Designing a minibinder for a polyketide synthase carrier domain

A phenylalanine on a helix is the most distinctive residue of this site, offering a broad aromatic face beside a valine and a methionine. It belongs to our target, the carrier domain of highly reducing polyketide synthase 40 from Fusarium mangiferae. The binder is a helical miniprotein of 77 residues. All structures and outcomes here are computed, and none is measured.

Target sequence: DAAKIVSAAIVQKLCKALSSSERDIDVSKPLHSYGVDSLVAVELRAWFMKEVGSDVAVFDIMSGQSLEELAELAAKRS

Starting binder: SPELEAAKRRLARYLVIVAKETVDSAKELKKEGIPEKDKKLMLNLLNDFIRYAKGTDQPEAEKAVKDYLAELKKIIN

The phenylalanine is target F59, surrounded at the start by S25 and L29 from binder helix 1 and by D38, L41, M42 and L45 from helix 2. Farther along, helix 2 meets target S38, L39 and V42, while helix 1 reaches target R45 and A46. Each trial modifies the current lead, meaning the best design so far, and is judged against it.

In trial 1, M42Q/F49L yields a binder predicted to grip the target far less firmly than the starting design. Binder M42 originally lies against target F59, and binder F49 against target V42 and V58. The variant cannot be placed reliably. Adding polarity at one greasy contact while shrinking another is a plausible cause, and both changes are dropped.

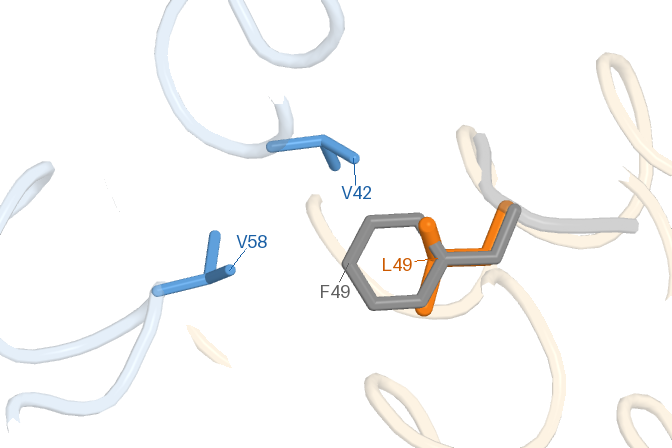
F49L beside target V42 and V58, with the old side chain in gray, the new one in orange and target residues in blue. In every panel, a dashed line is a polar contact in that particular model; a bond that most other predictions lack is treated as absent in the text.

By the model's reckoning, the E21T/L41N variant of trial 2 is a much weaker binder than the current lead. Binder E21 normally forms a salt bridge with target R45, while binder L41 rests on target F59, M62 and S63. No dependable arrangement emerges, but threonine lacks the charge and asparagine the hydrophobic surface, so either loss could matter.

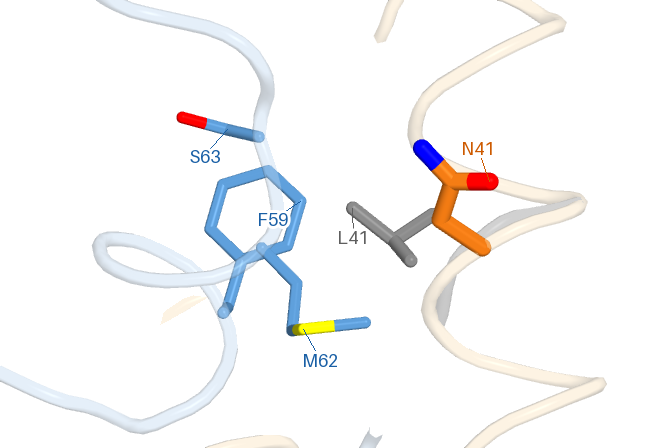
L41N overlaid on the earlier design's pose, near target F59, M62 and S63.

Carrying Y14H/D48A in trial 3, the binder is expected to bind far worse than the current lead. Binder Y14 had touched target A46, and binder D48 had hydrogen bonded to target S38. Alanine's side chain cannot make that bond, and histidine offers a smaller ring, though the new complex is too uncertain to show what replaces either contact.

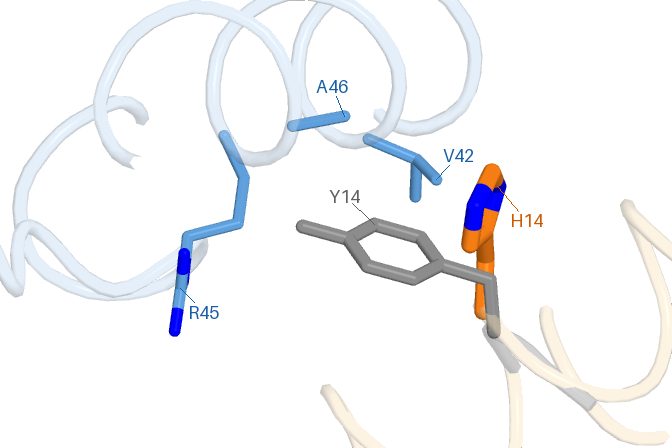
Y14H superimposed on the earlier design's pose, with target V42, R45 and A46.

In simulations of the complex, trial 4's E21D/L29V variant is predicted to bind about as favorably as the current lead. The shorter binder D21 still pairs with target R45, although it sits near the like charge of target D55. Binder V29 gives up leucine's contact with target F59. These shortenings appear tolerable together, but the starting design stays in place.

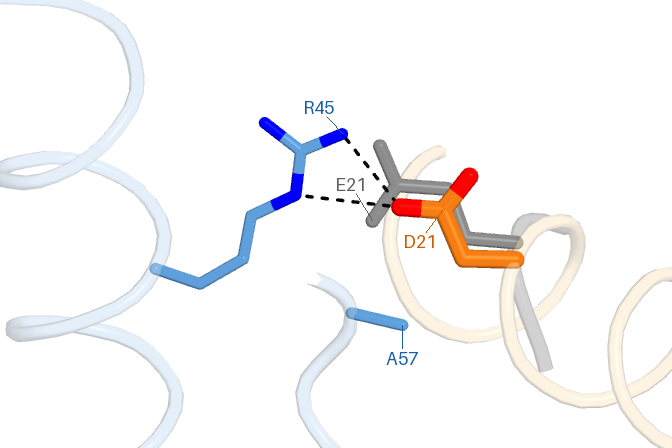
E21D with target R45 and A57.

In trial 5, S25R/L45T gives a binder whose predicted grip is far looser than the current lead's. Both original residues touch target F59, and binder L45 also meets target V58. The variant has no trustworthy placement. Arginine may crowd the space serine occupies, or the small, polar threonine may cover this hydrophobic patch poorly.

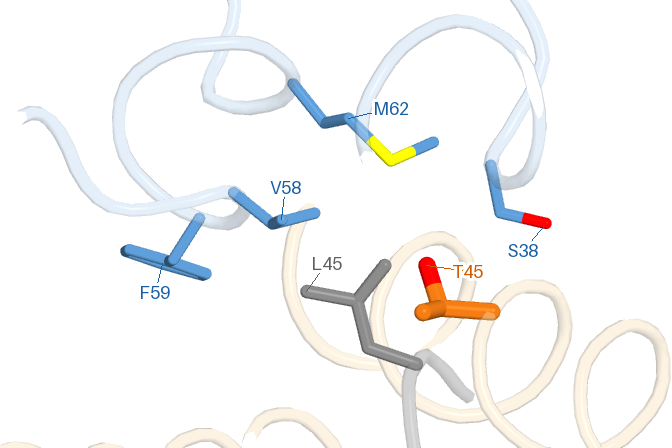
L45T among target S38, V58, F59 and M62.

The model rates Y14N/L41Q, trial 6, a much weaker binder than the current lead. Binder N14 only grazes target V42 and A46, while binder Q41 keeps target F59 but loses M62 and S63. Elsewhere, binder L11 gains contact with target L39, and binder T22 with F59. However, binder L29 and D38 leave F59, and binder D48 no longer nestles against target S38. The effects seem to spread well beyond the changed positions.

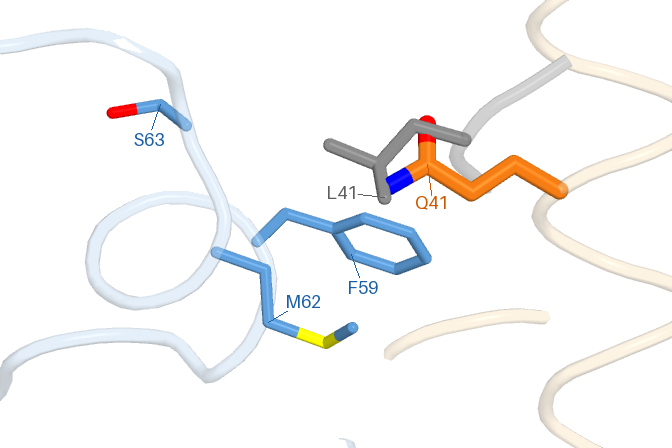
L41Q facing target F59, M62 and S63.

With D38Y/L41F in trial 7, the binder is predicted to bind far worse than the current lead. Both positions lie on helix 2 and originally contact target F59. Surrounding a ring with more rings can look attractive, but no convincing complex results, perhaps because there is too little room for them.

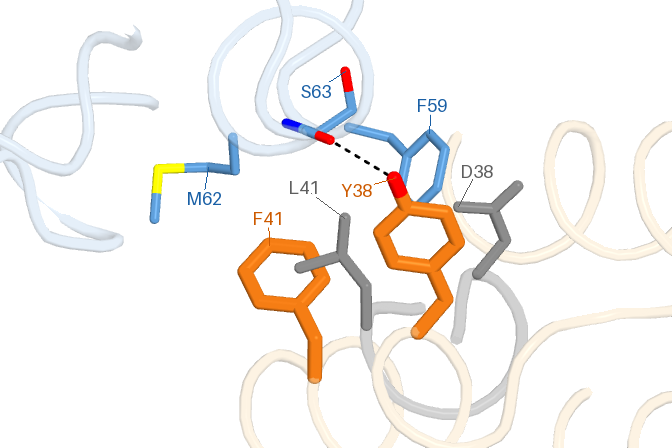
L41F and D38Y beside target F59, M62 and S63.

Simulated with the target, the V18S/Y52L variant of trial 8 is predicted to bind more favorably than the current lead. Binder S18 retains valine's contact with target V58. Binder L52 stays against target S38 and L39 but gives up tyrosine's hydrogen bond to S38. New contacts join binder L11 to target L39 and binder E21 to target A57. Smaller side chains may let the helices settle better, though neither change can take the credit alone. Both carry forward in the new lead.

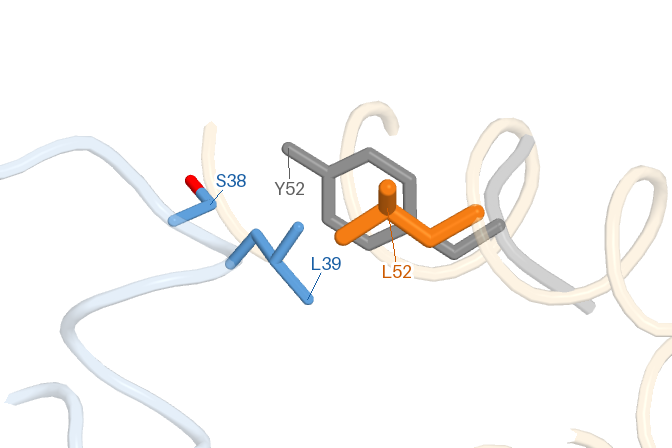
Y52L next to target S38 and L39.

In trial 9, E21D/D48E yields a binder computed to hold the target less firmly than the current lead. Binder D21 keeps the same neighbors, target R45, D55 and A57, and binder I17 gains contact with R45. Binder E48 still touches target S38 but loses the hydrogen bond. Both charges are conserved, so the cost may come from altering the reach of the two acids together.

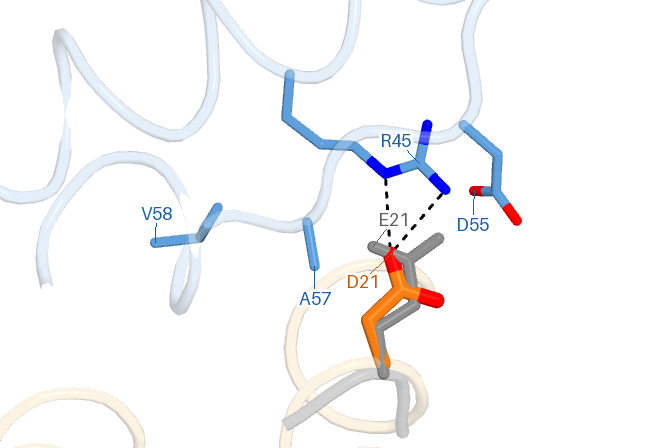
E21D among target R45, D55, A57 and V58.

By the model's estimate, trial 10's Y14E/L29K variant is a stronger binder than the current lead. Binder Y14 had been touching target V42 and A46, and glutamate keeps only A46. Binder K29 still lies against target F59, as lysine's long hydrocarbon stem allows. Binder E21 now rests against target R45 as well as pairing with its charge. That closer fit, or extra negative charge near R45, may help. Both changes join the lead.

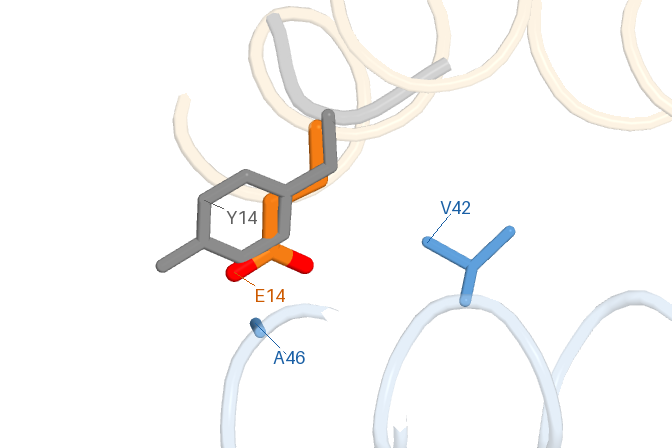
Y14E alongside target V42 and A46.

Carrying L41A/F49Y in trial 11, the binder is expected to bind much worse than the current lead. Alanine removes most of the side chain that covers target F59, M62 and S63. Tyrosine adds a hydroxyl to the ring facing target V42 and V58, where it might find no polar partner. With the variant's position unresolved, both explanations remain inferences.

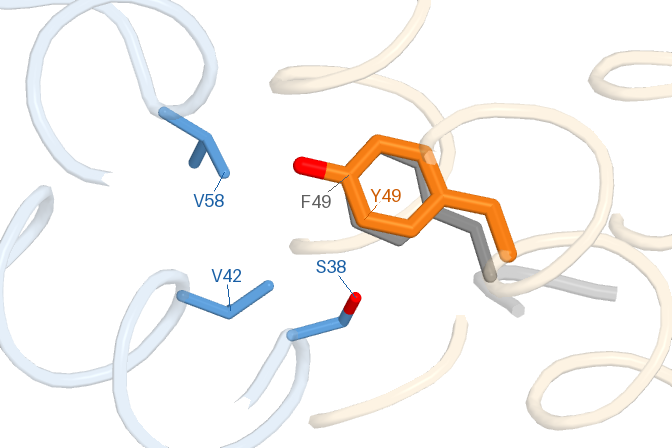
F49Y near target S38, V42 and V58.

In simulations for trial 12, the L15V/L41Q variant is predicted to bind less favorably than the current lead. Binder V15 sits against target V42, which leucine only brushed. Binder Q41 keeps target F59 but trades its packing against M62 and S63 for a hydrogen bond to the M62 backbone. Binder E14 gains a salt bridge to target R45, while binder K29 leaves F59 and binder D48 loses its bond to target S38. The new contacts apparently do not repay those lost.

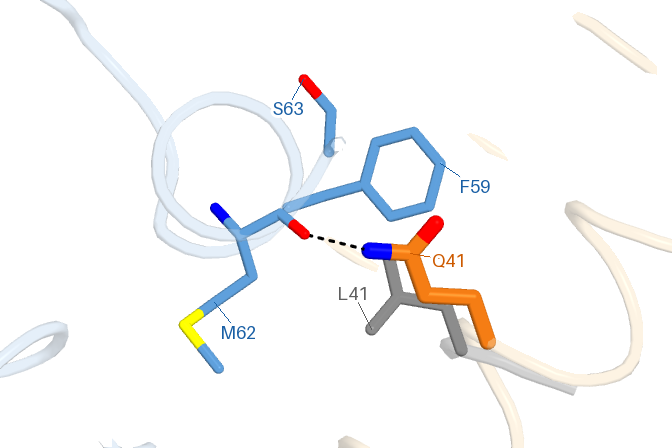
L41Q with target F59, M62 and S63.

In trial 13, E14L/D48I produces a binder predicted to grip far less firmly than the current lead. Binder L14 reaches target V42 as well as A46, and binder R10 gains a salt bridge to target E43. Binder I48 touches target S38 without a hydrogen bond, binder L52 slips off S38, and binder E21 loses its packing against target R45. Hydrophobic replacements may suit these more polar parts of the interface poorly.

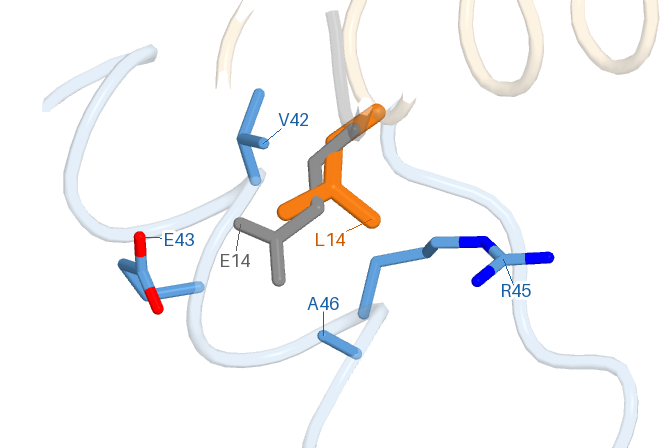
E14L among target V42, E43, R45 and A46.

The model judges K29R/D48E, trial 14, about as good a binder as the current lead. Binder R29 stays on target F59 and adds a salt bridge to target D60, while binder E14 pairs with target R45. Binder E48 again touches target S38 without the hydrogen bond. Gains and losses may cancel, and the lead is unchanged.

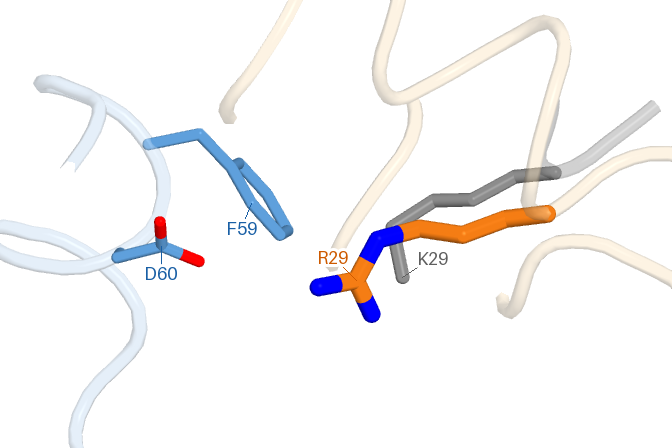
K29R beside target F59 and D60.

Bearing L41F/F49I in trial 15, the binder is computed to bind far worse than the current lead. A ring replaces the leucine against target F59, M62 and S63, and a smaller, branched side chain replaces the ring against target V42 and V58. No reliable binding geometry emerges. Both positions remain hydrophobic, which suggests that shape matters too.

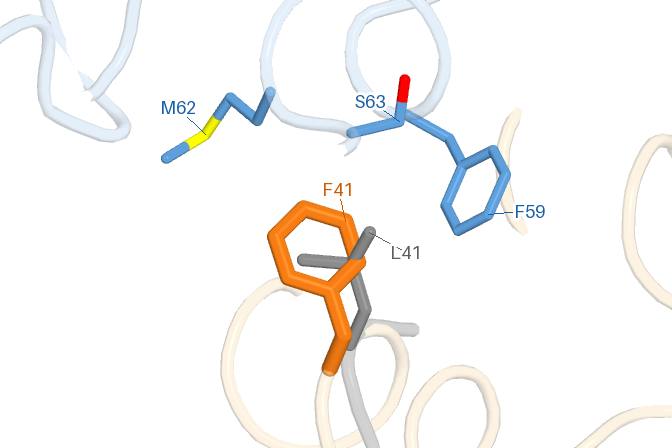
L41F next to target F59, M62 and S63.

In simulations of trial 16, the S18I/L41Y variant is predicted to bind far less favorably than the current lead. Binder S18 only skims target V42, R45 and V58 in the lead, while binder L41 fits against target F59, M62 and S63. Both replacements add bulk and may push the surfaces apart, but the modelled complex is too doubtful to confirm this.

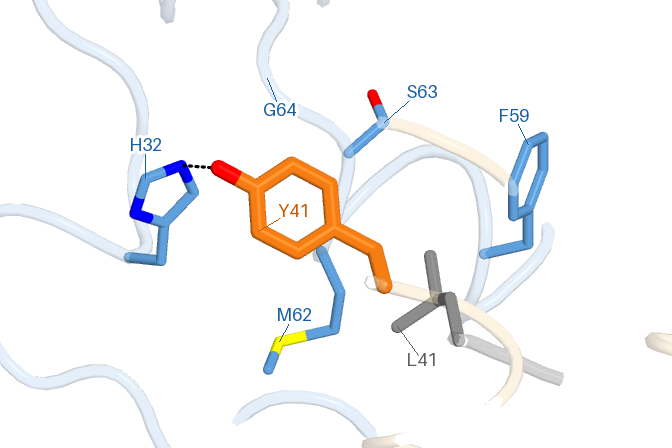
L41Y with target H32, F59, M62, S63 and G64.

The best design overall comes from trial 10 and carries Y14E/V18S/L29K/Y52L. It is predicted to bind far better than the start, and its interface is modelled with confidence.

Final binder: SPELEAAKRRLARELVISAKETVDSAKEKKKEGIPEKDKKLMLNLLNDFIRLAKGTDQPEAEKAVKDYLAELKKIIN

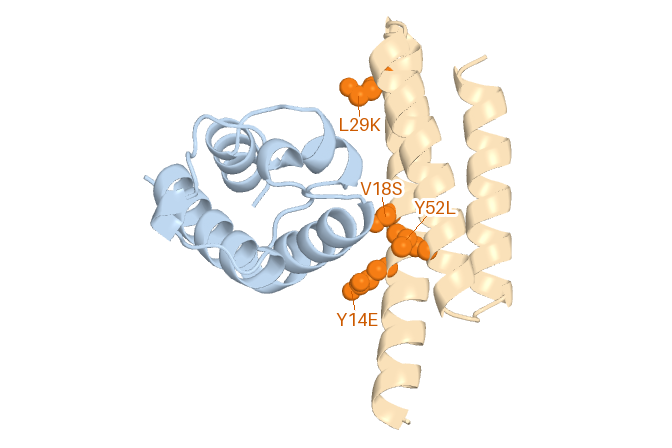
The whole final complex, with the target in pale blue, the binder in pale orange and side chains that differ from the start as orange spheres.

For this target, the predictions favor a closely fitted hydrophobic face on binder helix 2. Binder L41 covers target F59, M62 and S63, binder M42 and L45 also meet F59, and binder F49 spans target V42 and V58. Leucine at position 41 has the most support, since every variant with a smaller, polar or aromatic replacement fares worse. Every variant lacking F49 also fares worse, although all these changes come in pairs.

Around that center, the predictions favor an acid at binder position 21 for target R45, aspartate at 48 to hydrogen bond with target S38, and leucine at 52 against target S38 and L39 together with a small serine at 18. Glutamate at binder position 14 does well alongside a long, basic side chain at 29 that can lie against target F59. They argue against crowding F59 with more rings, shrinking the central side chains or making them polar, and replacing the acids at binder positions 14 and 48 together with hydrophobic residues.